The starting design is a nanobody that sits against a YolD-like family protein from Bacillales. Its CDR3 lies along a helical face of the target, while CDR1, CDR2 and part of the framework gather around a neighbouring loop.

Target sequence: MLKDRGTKKWQGFFLTEHVSMLKKMDIEDRKVRKPVLDEQQKLEINDLLVLSLQDGEPIQITLWLDGFIEEIGPFTITKIAPYKRRLYGLYKGGNHSFSFDSLIGAKRI

Starting nanobody: EVQLLESGGGLVQPGGSLRLSCAASGFTISKHFMSWVRQAPGKGPEWVSAIDPENGDTDYADSVKGRFTISRDNSKNTLYLQMNSLRAEDTAVYYCAKYSEGFLNGDLYRGQGTLVTVSS

The two are predicted to dock like this:
Amino acid sequence: MLKDRGTKKWQGFFLTEHVSMLKKMDIEDRKVRKPVLDEQQKLEINDLLVLSLQDGEPIQITLWLDGFIEEIGPFTITKIAPYKRRLYGLYKGGNHSFSFDSLIGAKRI
Amino acid sequence: EVQLLESGGGLVQPGGSLRLSCAASGFTISKHFMSWVRQAPGKGPEWVSAIDPENGDTDYADSVKGRFTISRDNSKNTLYLQMNSLRAEDTAVYYCAKYSEGFLNGDLYRGQGTLVTVSS
């Protein structure tokens, strides 16, 4: 997003002078709370994760990251580590991983 | 109905070895991700090792890699942790853990634990 220095308290100096208060308020106004998945939604996502892992099917992943929803795909699951609560896969030719806690949706492409 | 019974803990000197066992009932151990988790006094739980049900692949925390070996005996429905070259920092209650089906909605079952004390 904006690249004018800022994120920790000292770096907030960089953010405040370049990013106006109205832009900060717009960003915060667009954040959403983390969706709460019911059991049926979790089962549907689990089925797609297993399909991608077993068959190499590319899927579209929906993540919640710091108040924003990101859709990522085509993504192919290569490993699931429930004891670490992490998923691993291929996206845009590179290896990526993300937490179970960030995953809020999946669908076939 | 799911039961996990850990045993084999005790007092051992640094550099020593112990083998922990986890007798499982109410489910088939080879069909689930299984792990060992430990909790030192005054600290939170720490994952130690896991075994994958599909291919038998094992994984270890960096702190125990090369010293601990997870294994299972499917005919006895039992999980093991061979601990070698024990150190004082390995002192903890060790729990056997079962992960249920479904990664996002999986529950963790654990037993009551077995105490390992590594001390001079």
């Amino acid at each position: 997003m904006l690249k004018d220095r800022g994120t920790k308290k000292w770096q907030g100096f960089f953010l405040t002078e370049h990013v106006s208060m109205l832009k900060k308020m717009d960003i915060e106004d667009r954040k959403v709370r983390k969706p709460v998945l019911d059991e049926q939604q979790k089962l549907e996502i689990n089925d797609l994760l297993v399909l991608s892992l077993q068959d190499g099917e590319p899927i579209q992943i929906t993540l919640w990251l710091d108040g924003f929803i990101e859709e990522i795909g085509p993504f192919t699951i290569t490993k699931i580590a429930p004891y670490k609560r992490r998923l691993y896969g291929l996206y845009k030719g590179g290896n990526h991983s993300f937490s179970f806690d960030s995953l809020i949706g999946a669908k076939r492409i | 109905e799911v039961q996990l019974l850990e045993s084999g803990g005790g007092l051992v000197q640094p550099g020593g070895s112990l083998r922990l066992s986890c007798a499982a009932s109410g489910f088939t151990i080879s069909k689930h991700f299984m792990s060992w988790v430990r909790q030192a006094p005054g600290k939170g739980p720490e994952w130690v090792s896991a075994i994958d049900p599909e291919n038998g692949d094992t994984d270890y925390a960096d702190s125990v890699k090369g010293r601990f070996t997870i294994s299972r005996d499917n005919s006895k429905n039992t999980l093991y942790l061979q601990m070698n070259s024990l150190r004082a920092e390995d002192t903890a209650v060790y729990y056997c853990a079962k992960y249920s089906e479904g990664f996002l909605n999986g529950d963790l079952y654990r037993g009551q634990g077995t105490l390992v004390t590594v001390s001079s």

All structures and binding outcomes here are computed predictions, and none has been measured. Numbering runs sequentially along each chain, not by an antibody scheme, and residues belong to the binder unless marked as the target's.

Phe33, Trp47, Ala50, Asp59 and Tyr99 surround target Tyr83 in the loop. Phe103 rests against target Ile80, Pro82 and Phe100, and Leu104 and Asn105 meet the helix bearing target Asn46. This design is the first baseline, and a mutant replaces the baseline only by outperforming it.

Would a mutant with Asp59 to Tyr, Tyr99 to Asn, Phe103 to Ile and Leu104 to Trp beat the baseline? Probably not; it is predicted to fall far short. The original residues hold both the loop and the helical face, with Asp59 forming a salt bridge to target Lys84. The mutant cannot be placed reliably, and no single substitution can be blamed.

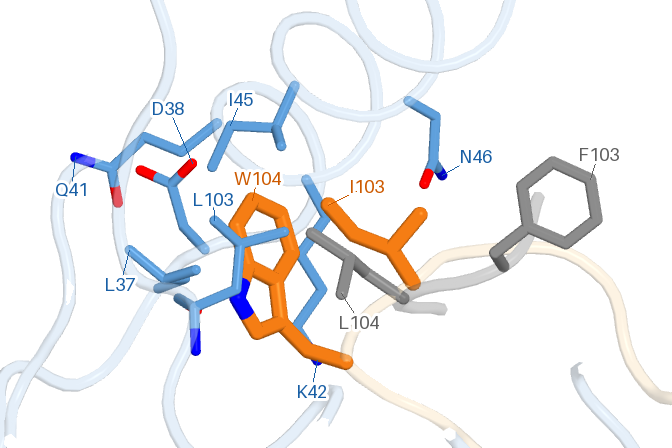
Leu104 to Trp and Phe103 to Ile, overlaid on the baseline pose, with old side chains gray, new ones orange and target residues, including Ile45 and Asn46, blue. Dashes in these pictures mark polar contacts in a single prediction; a bond that most other predictions lack is treated as absent in the text.

Does binding rise after Phe103 to Leu and Leu104 to Arg? No, predicted binding falls sharply. Both original side chains touch target Phe100, and no trustworthy pose remains. Shrinking one and charging the other plausibly suits this hydrophobic patch poorly.

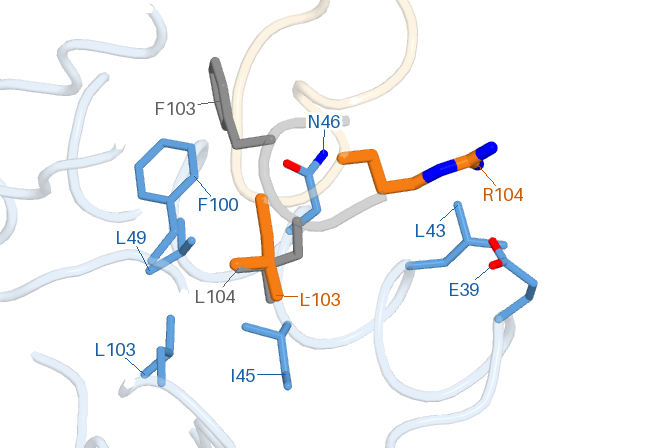
Phe103 to Leu and Leu104 to Arg near target Ile45, Leu49 and Phe100.

Are Ala50 to Trp, Tyr99 to Trp, Phe103 to Trp and Asn105 to Arg together positive, negative or null for affinity? Strongly negative, the prediction says. All four enlarge side chains that already touch the target. Crowding is a reasonable guess, but there is no dependable structure to confirm it.

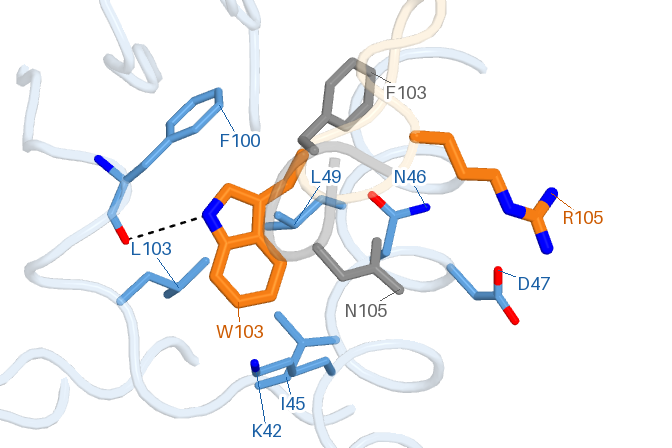
Phe103 to Trp and Asn105 to Arg near target Lys42, Asn46 and Phe100.

Does Asn105 to Trp improve binding, or is it a liability? Neither; it is predicted to be about neutral, so Asn stays. Asn hydrogen-bonds to target Glu39 and Asn46, whereas Trp lies against target Leu37, Lys42 and Ile45. Neighbouring Leu104 loses those last two partners and gains target Leu49. The new packing seems roughly to repay the lost bonds.

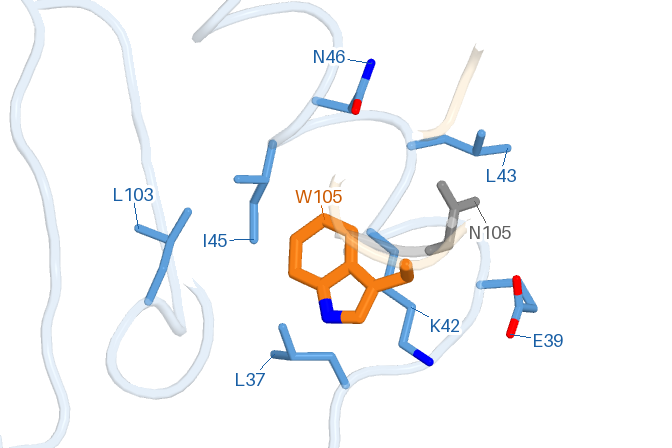
Asn105 to Trp among target Leu37, Glu39, Lys42, Ile45 and Asn46.

Do Asp59 to Gly and Phe103 to Met reduce affinity? Yes, modelled affinity drops steeply. Gly cannot reproduce Asp's bonds to target Tyr83 and Lys84, and Met replaces a rigid ring with a flexible chain. Either could explain why no convincing pose emerges.

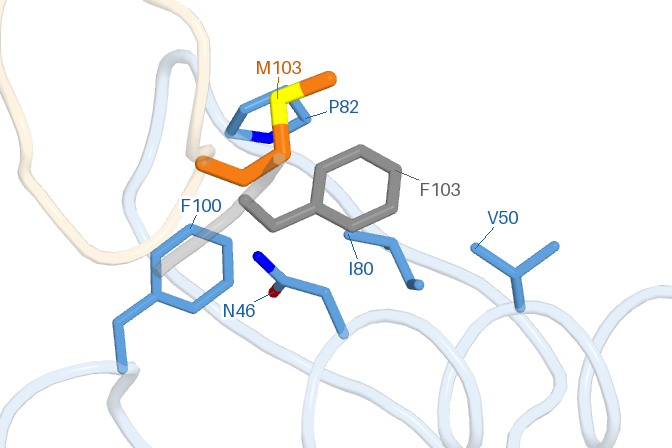
Phe103 to Met, overlaid on the baseline pose beside target Ile80, Pro82 and Phe100.

Would Ala50 to Gly be a gain or a loss for binding? A large predicted loss. Ala's methyl group touches target Tyr83, and removing it is enough to leave the pose uncertain. Gly may open a gap beside the ring or loosen the binder's backbone.

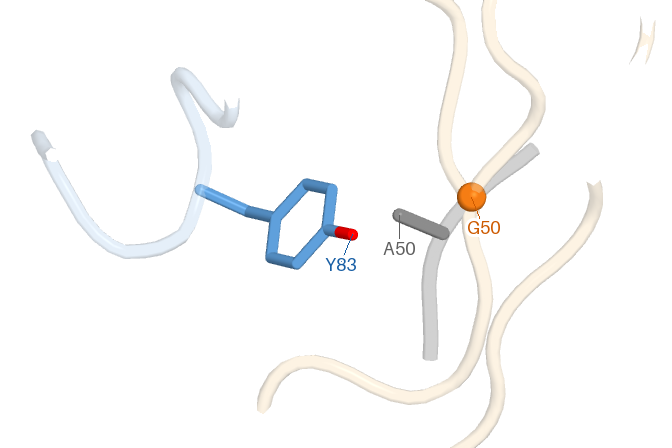
Ala50 to Gly beside target Tyr83.

If built, would a mutant with Phe33 to Val and Gly102 to Leu beat the baseline? Most likely yes, by prediction, and it becomes the new baseline. Val33 keeps the contacts with target Pro82 and Tyr83. Where Gly102 only grazes target Asn46, Leu lies against both target Leu43 and Asn46, and the backbone hydrogen bond to the latter passes from Leu104 to Glu101. Covering more helix may be the benefit, though neither substitution is tested alone.

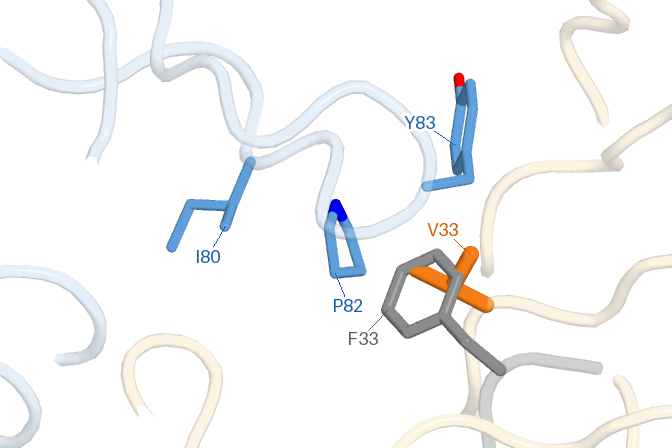
Phe33 to Val beside target Ile80, Pro82 and Tyr83.

Does binding rise after Asp59 to Trp and Glu101 to Tyr? No, it is computed to fall a long way. Trp cannot keep the salt bridge to target Lys84, while Glu101 bonds through its backbone, which Tyr also has. That casts suspicion on position 59, but the mutant has no reliable pose to check.

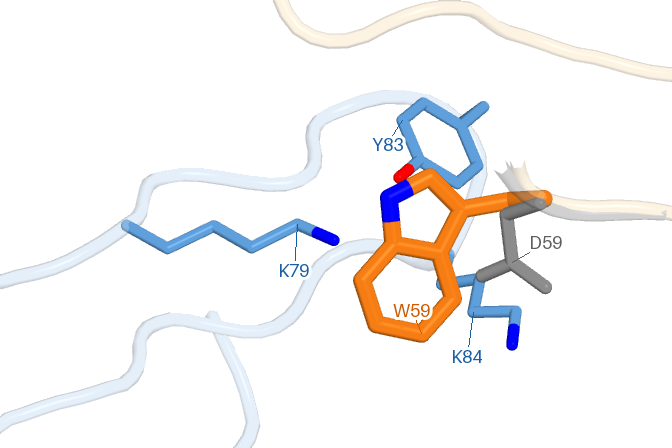
Asp59 to Trp, overlaid on the baseline pose near target Lys79, Tyr83 and Lys84.

Is pairing Asp59 to His with Tyr99 to Leu positive, negative or null for affinity? It is expected to be very negative. His removes the negative charge beside target Lys84, and Leu removes the ring against target Pro82 and Tyr83. The binder's placement becomes doubtful, perhaps because two holds on one loop change together.

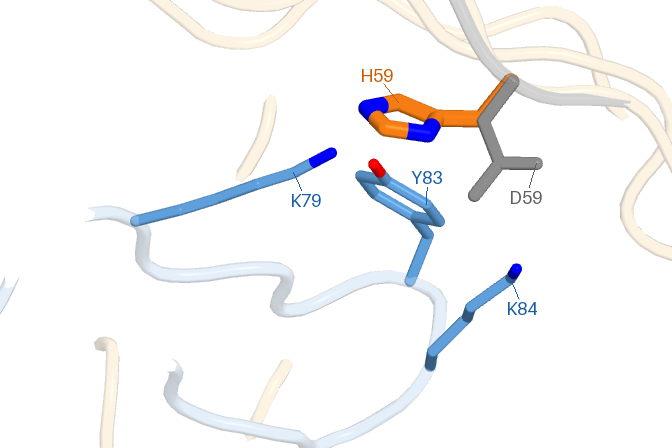
Asp59 to His, overlaid on the baseline pose near target Lys79, Tyr83 and Lys84.

Do His32 to Tyr, Val33 to Phe, Glu54 to Val and Tyr99 to Ile improve binding, or are they a liability? They improve predicted binding, and all four enter the baseline. Glu54 has no lasting contact, but Val reaches target Leu53 and Gln54, plausibly extending the nonpolar interface. The pose shifts, with Phe33 meeting target Ile80 and Pro82 and Leu104 gaining a backbone hydrogen bond to target Arg85. Ile99 keeps Tyr's partners, and position 32 still makes no consistent contact. The credit cannot be divided among the four.

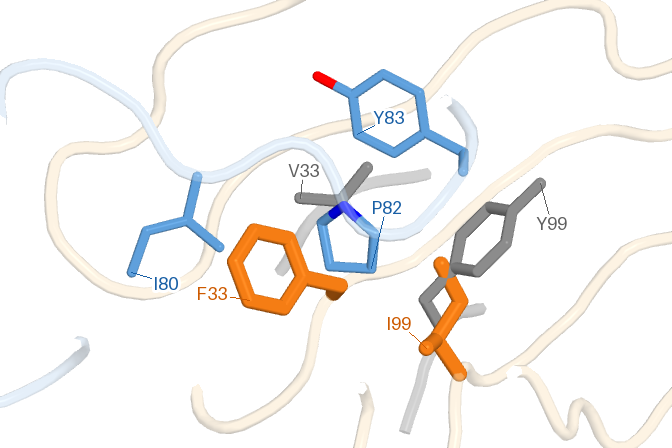
Val33 to Phe and Tyr99 to Ile beside target Ile80, Pro82 and Tyr83.

Does Ile99 to Tyr reduce affinity? No, modelled affinity increases, and Tyr joins the baseline. Both side chains touch target Pro82 and Tyr83, so their partners alone do not explain it. The pose shifts again, and Leu104 trades target Lys42 for target Leu103. A flat aromatic ring may fit the loop's two rings better than a branched chain does.

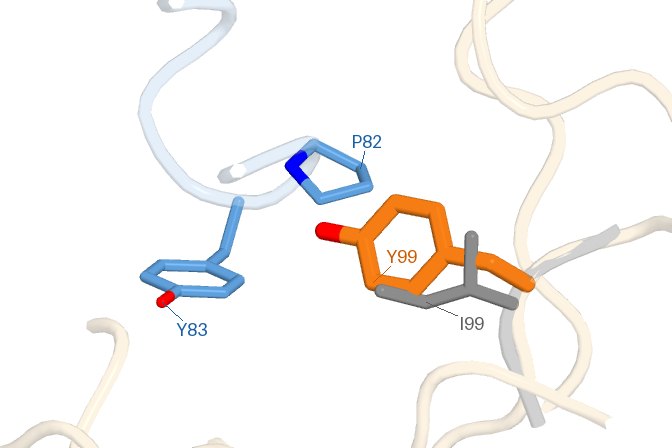
Ile99 to Tyr beside target Pro82 and Tyr83.

Would Phe33 to Ile, Tyr99 to Trp, Glu101 to Leu and Leu102 to Tyr be a gain or a loss? A heavy loss in predicted binding. Positions 99 and 101 keep their partners, and Ile33 exchanges target Ile80 for target Tyr83. Tyr102 abandons target Lys42, Leu43 and Asn46 for target Val50 and Ile80, while Asn105 loses its hydrogen bond to target Lys42. A weaker hold on that end of the helix may contribute.

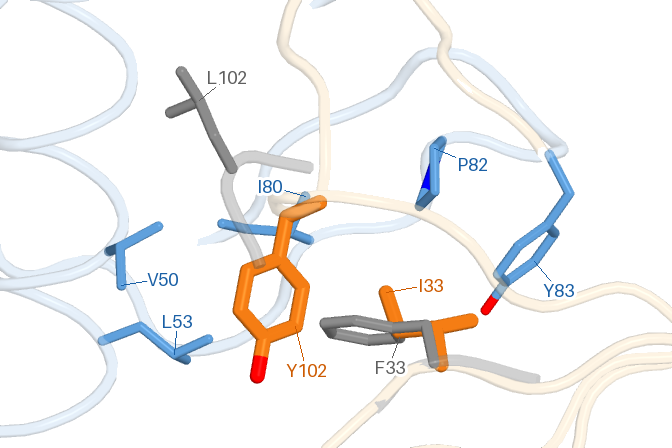
Leu102 to Tyr and Phe33 to Ile near target Val50, Ile80 and Pro82, with the baseline overlaid on the mutant's pose.

Would a mutant with Phe33 to Tyr and Ala50 to Val beat the baseline? Probably not; its computed binding is far weaker. Tyr33 adds a hydrogen bond to the backbone of target Ile80, and Val50 still touches target Tyr83. However, Trp47 loses target Lys84, and Leu104 loses target Asn46 and Leu103. The added bulk may unsettle the wider interface by more than the new bond repays.

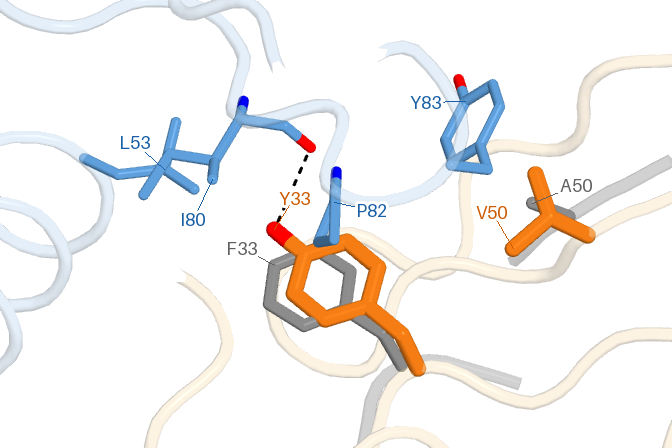
Phe33 to Tyr and Ala50 to Val near target Ile80, Pro82 and Tyr83.

Does binding rise after Lys31 to Asp, Val54 to Tyr, Leu102 to Val and Phe103 to Gly? No, it is predicted to fall markedly. Phe103 spans helix and loop, touching target Leu49, Val50, Ile80, Pro82 and Phe100, whereas Gly only skims the surface. That vacancy is the likeliest cause, although Val102 also gives up target Lys42 and Leu43. Tyr54 adds target Val50, and position 31 stays uninvolved.

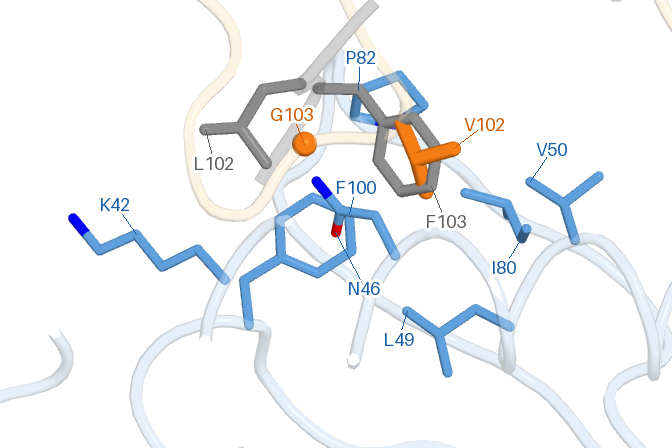
Phe103 to Gly and Leu102 to Val near target Asn46, Ile80, Pro82 and Phe100.

Are Val54 to Tyr and Glu101 to Asp positive, negative or null for affinity? Roughly null, as modelled, so the baseline stands. Tyr54 keeps target Leu53 and Gln54 and adds target Val50 without evident benefit. Asp101 preserves the backbone bond to target Asn46, which need not depend on side-chain length. Tyr54 therefore seems an unlikely cause of the previous mutant's decline.

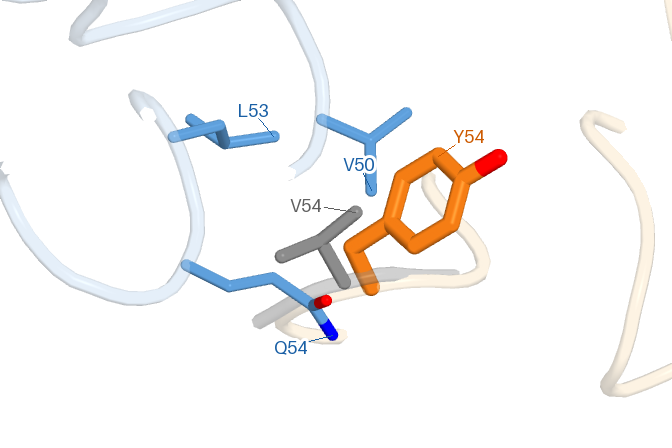
Val54 to Tyr beside target Val50, Leu53 and Gln54.

Do Val54 to Ser, Tyr99 to Val, Phe103 to Tyr and Gly106 to Glu reduce affinity? Yes, expected affinity decreases greatly. Ser54 lets go of target Leu53 and Gln54, and Tyr103 loses target Leu49 and Val50 despite gaining backbone hydrogen bonds. Val99 offers the loop a smaller surface, and Glu106 brings a negative charge close to target Asp101. Lost packing and repulsion may both contribute.

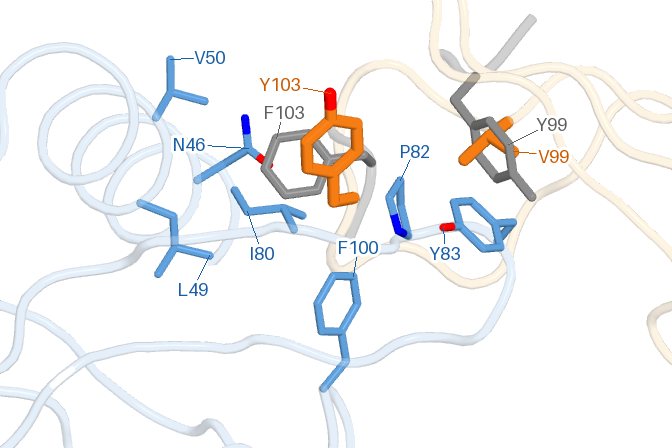
Phe103 to Tyr and Tyr99 to Val near target Leu49, Val50, Pro82 and Tyr83.

Would Val54 to Asp and Tyr99 to Glu be a gain or a loss? A severe loss in computed binding. Carboxylates replace the side chains against target Leu53 and Pro82, and no credible pose results. Burying charges against such nonpolar surfaces is probably costly.

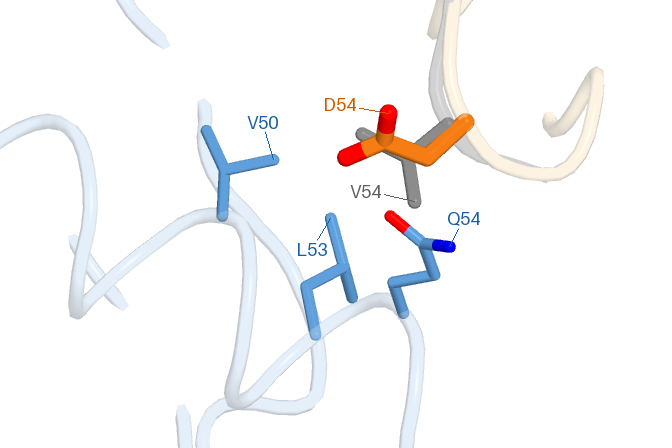
Val54 to Asp, overlaid on the baseline pose beside target Val50, Leu53 and Gln54.

The best design of the series is thus the baseline reached with Ile99 to Tyr. It differs from the start by His32 to Tyr, Glu54 to Val and Gly102 to Leu, and is predicted to bind far better, with a confidently modelled interface.

Final nanobody: EVQLLESGGGLVQPGGSLRLSCAASGFTISKYFMSWVRQAPGKGPEWVSAIDPVNGDTDYADSVKGRFTISRDNSKNTLYLQMNSLRAEDTAVYYCAKYSELFLNGDLYRGQGTLVTVSS

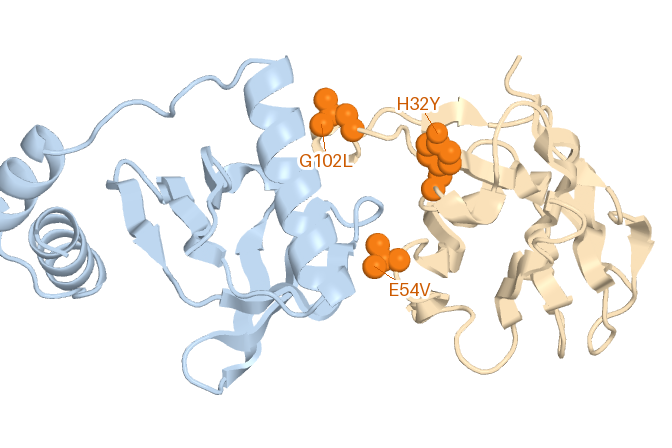
The final complex, with the target pale blue, the binder pale orange and side chains that differ from the start as orange spheres.

Around the target's Pro82 and Tyr83, the predictions favor a close-fitting collar of Trp47, a small Ala50 and Tyr99, which outperforms Ile in a direct comparison. Phe33 belongs to this collar too, although Val also appears there in an improved mutant. Asp59 complements target Lys79 and Lys84, and every mutant replacing it fares badly, though always with other substitutions present.

Along the helical face, the predictions favor hydrophobic side chains: Leu102, Phe103 and Leu104, with Val or Tyr at position 54. Position 101 contributes through its backbone, and position 105 accepts either Asn's hydrogen bonds or Trp's packing. They argue directly against Gly at position 50. On the evidence of combined substitutions, they also discourage enlarging Ala50, replacing Phe103, putting charges at positions 54, 99 or 104, and placing an acid near target Asp101.